The target is a ComF family protein from Halomonadaceae.

Target sequence: MLREALPGRCHFCLGATASDAPWCEACLVALPWNLPACPRCAEPLPPLTPAGLACGACLSQPPSYVRSRVALRYADDVAQLIQGFKFSASPRAGAVLLALLEHQLRGVEQLPKALVAVPLHPRRARQRGFDQVAWLAERLARRLGVPLVKARRLRHTPSQVGLSRKARHHNVKGAFRVEQALPAHVAILDDIVTTGATCEALAQACQARGATLIEVWAVARTPRQ

Starting minibinder: MNEEELKKILEKYGVNARASYHGVIIFAANIDGYLFVIIMKDDEKIKEILKKYGVNPYTPYGFIIFFLDEESKKNFPKILEEILEEIKKQ

Predicted complex (target, then binder):
Amino acid sequence: MLREALPGRCHFCLGATASDAPWCEACLVALPWNLPACPRCAEPLPPLTPAGLACGACLSQPPSYVRSRVALRYADDVAQLIQGFKFSASPRAGAVLLALLEHQLRGVEQLPKALVAVPLHPRRARQRGFDQVAWLAERLARRLGVPLVKARRLRHTPSQVGLSRKARHHNVKGAFRVEQALPAHVAILDDIVTTGATCEALAQACQARGATLIEVWAVARTPRQ
Amino acid sequence: MNEEELKKILEKYGVNARASYHGVIIFAANIDGYLFVIIMKDDEKIKEILKKYGVNPYTPYGFIIFFLDEESKKNFPKILEEILEEIKKQ
């Protein structure tokens, strides 16, 4: 496996590392971990919330995905890393983000049989010329030995402001199309999860193509104020 | 040496404090008024120590992670001492 630039040095503090990871253990532990969090949607929960307890929103209106793996909050060094990658396309920043995604999968016994990347909005694609989620998904799928299945946006998604919960669910339906039939167990990949609306819409598109056990994977969750 | 270093870390509660003890990284921060602790070792005896004090850890990613509220923080020096003794035995 090819190591990215600065082998043996921590991306965050530039100190020596004792492993192949792009971080020293001290900096890894200091990252803004998203705990406690809802296991279904990764919503931050109050401290001391028992492990495995879902948030109220997921209990009352469960999303189409059954689990989220989003280990970090969008804050501090993680926010700087993600922003830098989005705007510079730095292979070093990308390698660090990829390593973080792989790290949060430690101990997972049942990997999905396919990965589905959230497609970049066409307007943002014209503005940047770089699709960071596709970059990460291609590499993560290769390292996991699973296929990456393409999805595309069909049309402009209407605003969800002012809609009821049921209307919001219907409003996102049909925003995406998955290009191939899917195995039962898939993971959707994004870089940052905010409200989960995009992930819900893509999960529904995945269900239409055969997925029945859908996870969401991302580097970071936006913390609520 | 090590006791003095640990005392310094304990006195710095609420600021991203970290130390290494016999190759195990221990990290502490103050989050929303709670003491947030990570021990970079997944060990059953350490988890038993925490449960003895009524502390329920999370164990993702090969770490032990726990929170202490204002009352439970009073036990942190005792909890830490027992954890360090267990780490030293290994």
């Amino acid at each position: 496996m090819l190591r990215e630039a600065l082998p043996g040095r921590c991306h965050f503090c530039l100190g020596a590392t004792a492993s192949d990871a792009p971080w020293c253990e001290a900096c890894l532990v200091a990252l803004p971990w998203n705990l406690p969090a809802c296991p279904r949607c990764a919503e931050p929960l109050p401290p001391l919330t028992p492990a495995g307890l879902a948030c109220g929103a997921c209990l009352s209106q469960p999303p189409s995905y059954v689990r989220s793996r989003v280990a970090l909050r969008y804050a501090d060094d993680v926010a700087q890393l993600i922003q830098g990658f989005k705007f510079s396309a730095s292979p070093r920043a990308g390698a660090v983000l990829l390593a973080l995604l792989e790290h949060q999968l430690r101990g997972v016994e049942q990997l999905p049989k396919a990965l589905v990347a959230v497609p970049l909005h066409p307007r943002r694609a014209r503005q940047r010329g770089f699709d960071q989620v596709a970059w990460l998904a291609e590499r993560l799928a290769r390292r996991l030995g699973v296929p990456l299945v393409k999805a595309r946006r069909l049309r402009h998604t209407p605003s969800q402001v002012g809609l009821s919960r049921k209307a919001r669910h219907h409003n996102v339906k049909g925003a995406f199309r998955v290009e191939q039939a899917l195995p039962a167990h898939v993971a959707i990949l994004d870089d940052i999860v905010t409200t989960g609306a995009t992930c819900e819409a893509l999960a529904q598109a995945c269900q239409a193509r055969g997925a029945t056990l859908i996870e969401v994977w991302a580097v970071a969750r936006t913390p609520r104020q | 040496m090590n006791e003095e270093e640990l005392k310094k870390i304990l006195e710095k509660y609420g600021v991203n404090a970290r130390a290494s003890y016999h190759g195990v990284i221990i990290f502490a921060a103050n989050i929303d008024g709670y003491l947030f602790v990570i021990i970079m070792k997944d060990d059953e005896k350490i988890k038993e120590i925490l449960k003895k004090y009524g502390v329920n850890p999370y164990t993702p990613y090969g770490f032990i992670i726990f929170f202490l509220d204002e009352e439970s923080k009073k036990n942190f020096p005792k909890i830490l001492e027992e954890i360090l003794e267990e780490i030293k035995k290994q």

Nothing here is measured: the structures are predicted, and every effect on binding is a computed judgment of the modelled interface.

What does the swap I31D do in the binder's second strand?

Result: Predicted binding is weaker than for the starting design, our first parent. I31 has no lasting contact with the target, yet with aspartate there the binder cannot be placed reliably. Contacts don't explain this, though a charge may unsettle the binder's own fold.

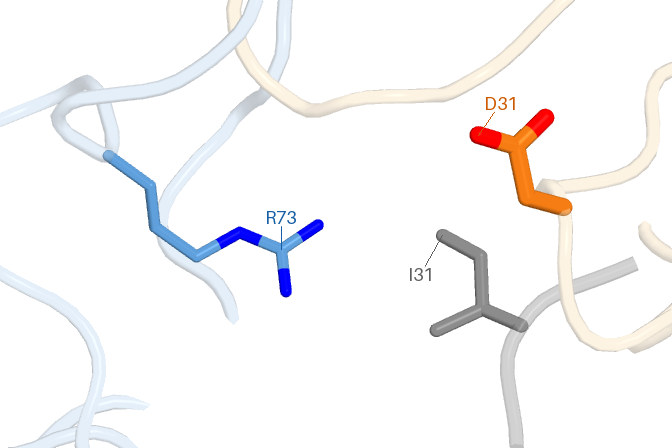
I31D laid onto the parent's pose with target R73, showing the old side chain in gray, the new one in orange and the target in blue. Only one of the repeated predictions is pictured each time, with dashes for its possible hydrogen bonds; a bond that most other predictions lack is treated as absent in the text.

How does Y61L play out in a binder loop?

Result: Computed binding goes down. In the parent, the tyrosine nestles against target W33, A71 and Q104, while the leucine variant has no dependable pose. Leucine is hydrophobic but may lack the reach and flat face this spot favors.

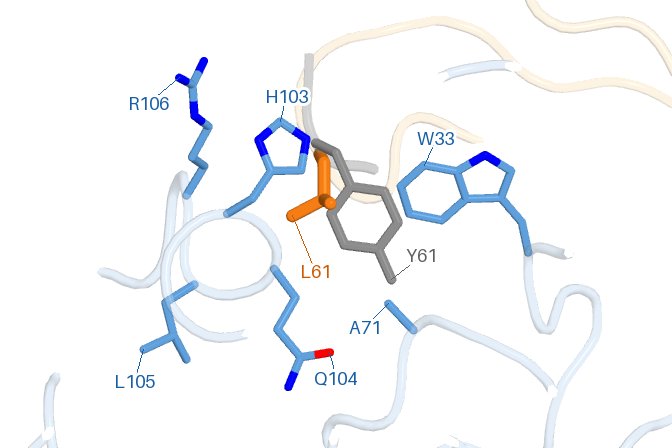
Y61L overlaid on the parent's pose, with target residues including W33, A71 and Q104.

What about a different ring at that position, Y61H?

Result: This is a poorer predicted binder than the parent. Its placement is uncertain, so the tyrosine's contacts have no clear replacement. Histidine is aromatic, but perhaps too small or polar to sit as well against target W33.

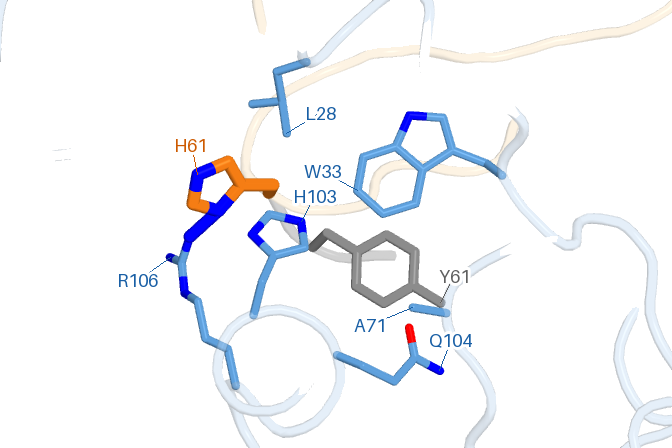
Y61H among target residues including W33, A71 and Q104.

What happens at another of the binder's loop tyrosines with Y58K?

Result: Predicted binding weakens. Y58 rests against target P36 and A51 and hydrogen bonds to the backbone of target T49. Lysine leaves the complex ill defined, plausibly because a flexible, charged chain cannot provide both a broad surface and a well-positioned polar group.

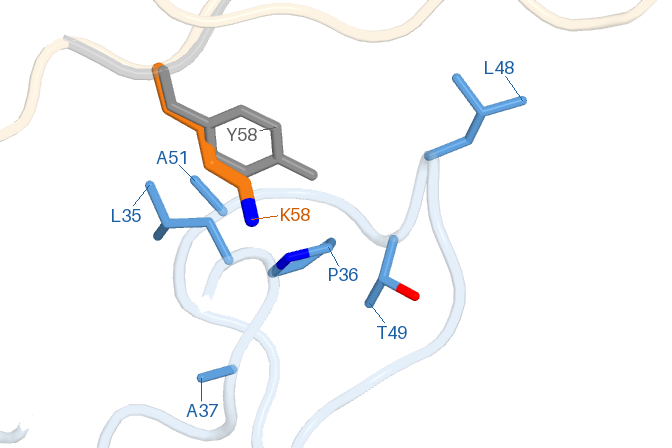
Y58K set onto the parent's pose, with target residues including P36, T49 and A51.

How does the same exchange fare as Y61K?

Result: Computed binding falls. No convincing arrangement emerges once the ring against target W33, A71 and Q104 is gone. Lysine can pair with aromatic faces, but partly burying its charge probably costs too much here.

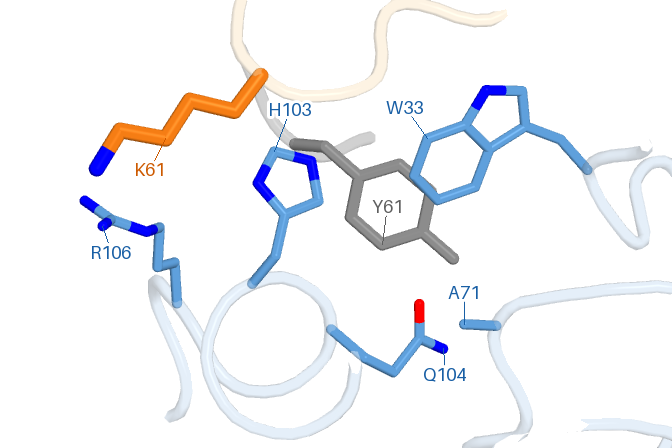
Y61K with target W33, A71, H103, Q104 and R106.

What does F27L do in the binder's second strand?

Result: Predicted binding is weaker, and the starting design remains the parent. F27 covers V29 and A30 on a target helix, whereas the leucine variant's position is unclear. Such small target side chains may need a wide ring to cover them.

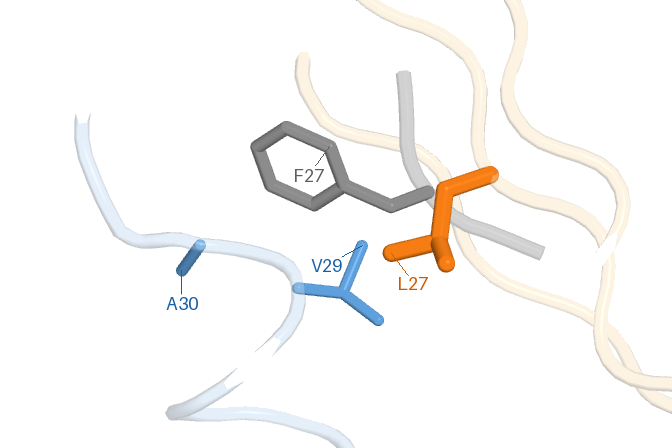
F27L beside target V29 and A30.

And I25Y, on the same strand?

Result: Predicted binding is stronger, so this variant becomes the parent. Binder I25 touches target E25, and the tyrosine extends to target A26 as well. Elsewhere, binder F67 picks up target L48 while binder I65 loses target L35. Wider coverage of the helix is a likely source of the gain.

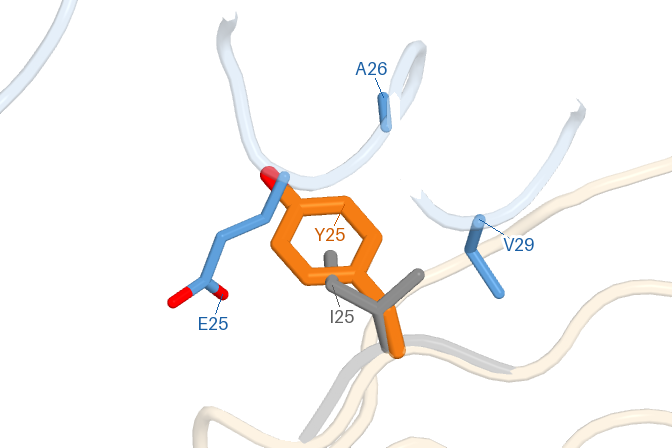
I25Y with target E25, A26 and V29.

With Y25 in the binder, what comes of the loop swap P60I?

Result: Computed binding drops. Proline and isoleucine both lie against target L35. Binder Y61 gains a backbone hydrogen bond with target H103, and binder I65 and D69 meet target L35 and L48 respectively, but binder I38 loses target V29. These mixed changes don't explain the drop, though proline's rigidity may help shape the loop.

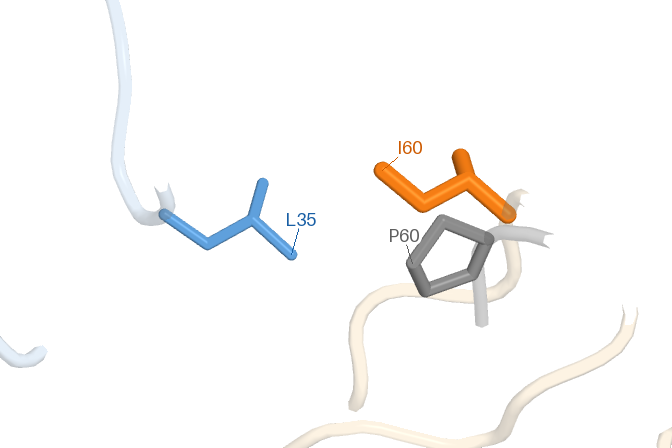
P60I next to target L35.

How does the design respond to F63K, further along that loop?

Result: It is a far poorer predicted binder. The parent's F63 presses against target L28 and W33, and with lysine no trustworthy pose is found. A charged tip is probably badly suited to this greasy patch.

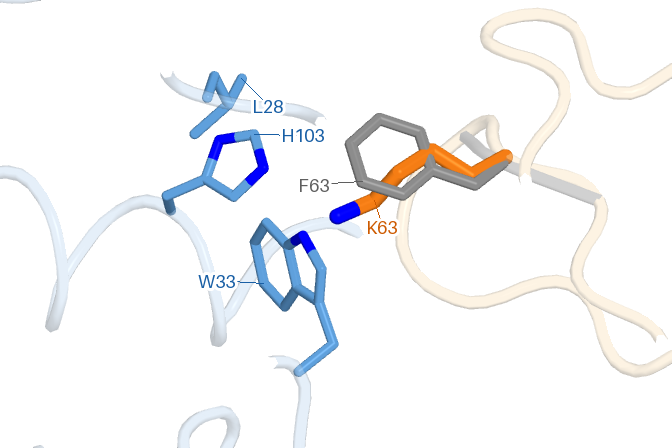
F63K superimposed on the parent's pose, with target L28, W33 and H103.

What does a branched side chain do in Y61I?

Result: Predicted binding is much weaker. Without the tyrosine against target W33, A71 and Q104, the binder's placement is again doubtful. Leucine, histidine, lysine and isoleucine all trail their parents, suggesting that the site prefers a large aromatic ring. These rounds don't isolate the role of the hydroxyl.

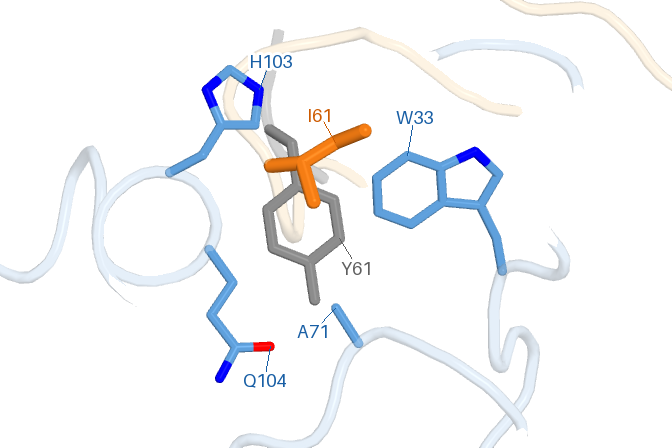
Y61I with target W33, A71, H103 and Q104.

What is the effect of M40F, in a binder loop?

Result: Computed binding goes down sharply. M40 lies against target E25 and V29, but the phenylalanine variant cannot be positioned with any certainty. Methionine can bend to follow the helix, where a rigid ring may crowd it.

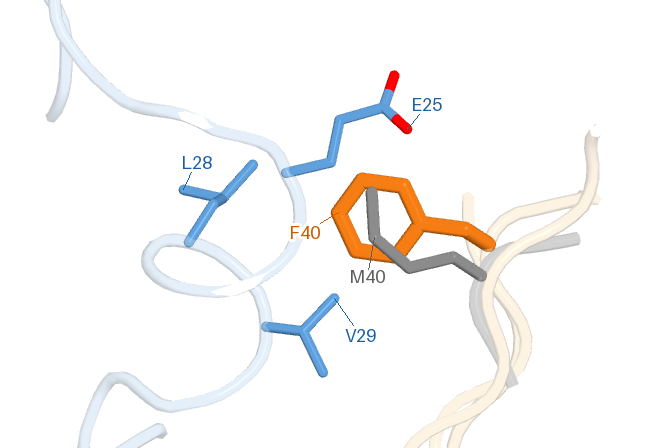
M40F alongside target E25, L28 and V29.

What follows from I38V in the binder's third strand?

Result: Predicted binding is much stronger, and V38 joins Y25 in the parent. Valine keeps isoleucine's contact with target V29, and binder I65 now reaches target W33. Trimming one carbon may let the sheet settle more snugly, though the contacts change little for so large an effect.

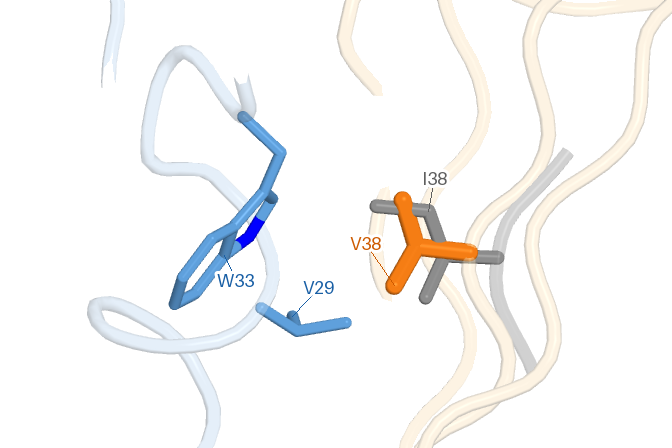
I38V with target V29 and W33.

How does R18I, in the binder's first strand, compare?

Result: Computed binding is about the same, so the parent keeps R18. Arginine touches target A26 and hydrogen bonds to its backbone. Isoleucine gives up that bond but touches both A26 and A30 on the target, which may be a roughly even trade.

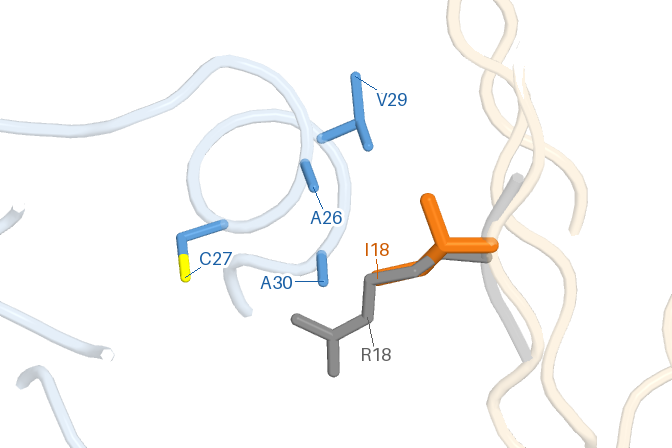
R18I with target A26, C27, V29 and A30.

What does I65F do in the binder's fourth strand?

Result: It makes a better predicted binder, and F65 is carried forward. Both side chains contact target W33 and L35, so no new partner accounts for the gain. The larger ring may simply fill this hydrophobic space more completely.

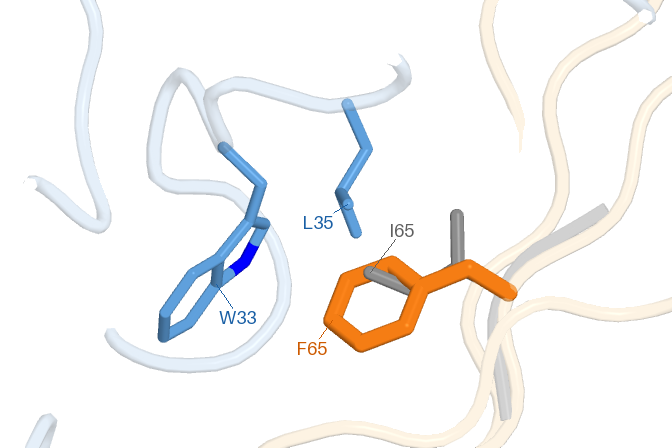
I65F beside target W33 and L35.

What about adding a hydroxyl on that strand, with F67Y?

Result: Predicted binding is essentially unchanged, and the parent retains F67. Phenylalanine lies along target L35, P36, P47 and L48. Tyrosine keeps the others but exchanges packing against L35 for a hydrogen bond to its backbone, apparently with little net benefit.

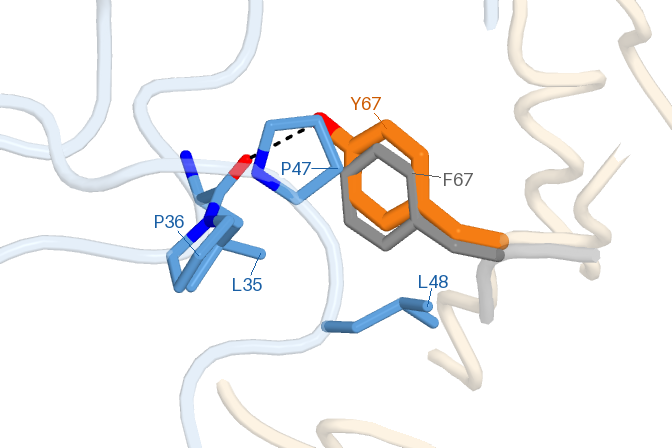
F67Y with target L35, P36, P47 and L48.

The top-ranked design in the series combines I25Y, I38V and I65F. Its interface is confidently modelled, and its predicted binding is far stronger than the starting design's.

Final sequence: MNEEELKKILEKYGVNARASYHGVYIFAANIDGYLFVVIMKDDEKIKEILKKYGVNPYTPYGFIFFFLDEESKKNFPKILEEILEEIKKQ

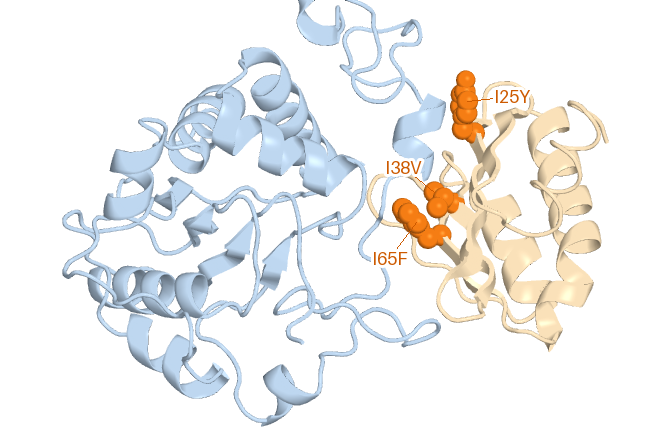
The whole final complex, with the target pale blue, the binder pale orange and the side chains from I25Y, I38V and I65F as orange spheres.

For this target, the predictions favor a largely hydrophobic face rich in aromatic rings. Against the target helix from E25 to A30, they prefer broad rings at binder Y25 and F27, a compact V38 and a flexible M40. Binder position 18 accepts arginine or isoleucine about equally.

Around target W33 and L35, they favor binder Y61, F63 and F65, with proline at position 60. Along the target loops bearing P36 and P47 to A51, binder Y58 supplies a ring and a hydrogen bond, and position 67 takes phenylalanine or tyrosine. Binder Y34 also meets target P47 and L48, though no round tests it.

The predictions argue against lysine in place of the binder's rings at 58, 61 and 63, smaller side chains at 27 and 61, and aspartate at 31. Size is best judged site by site: phenylalanine raises computed binding at 65 but lowers it sharply at 40, and the largest predicted gain comes from a slightly smaller side chain at 38.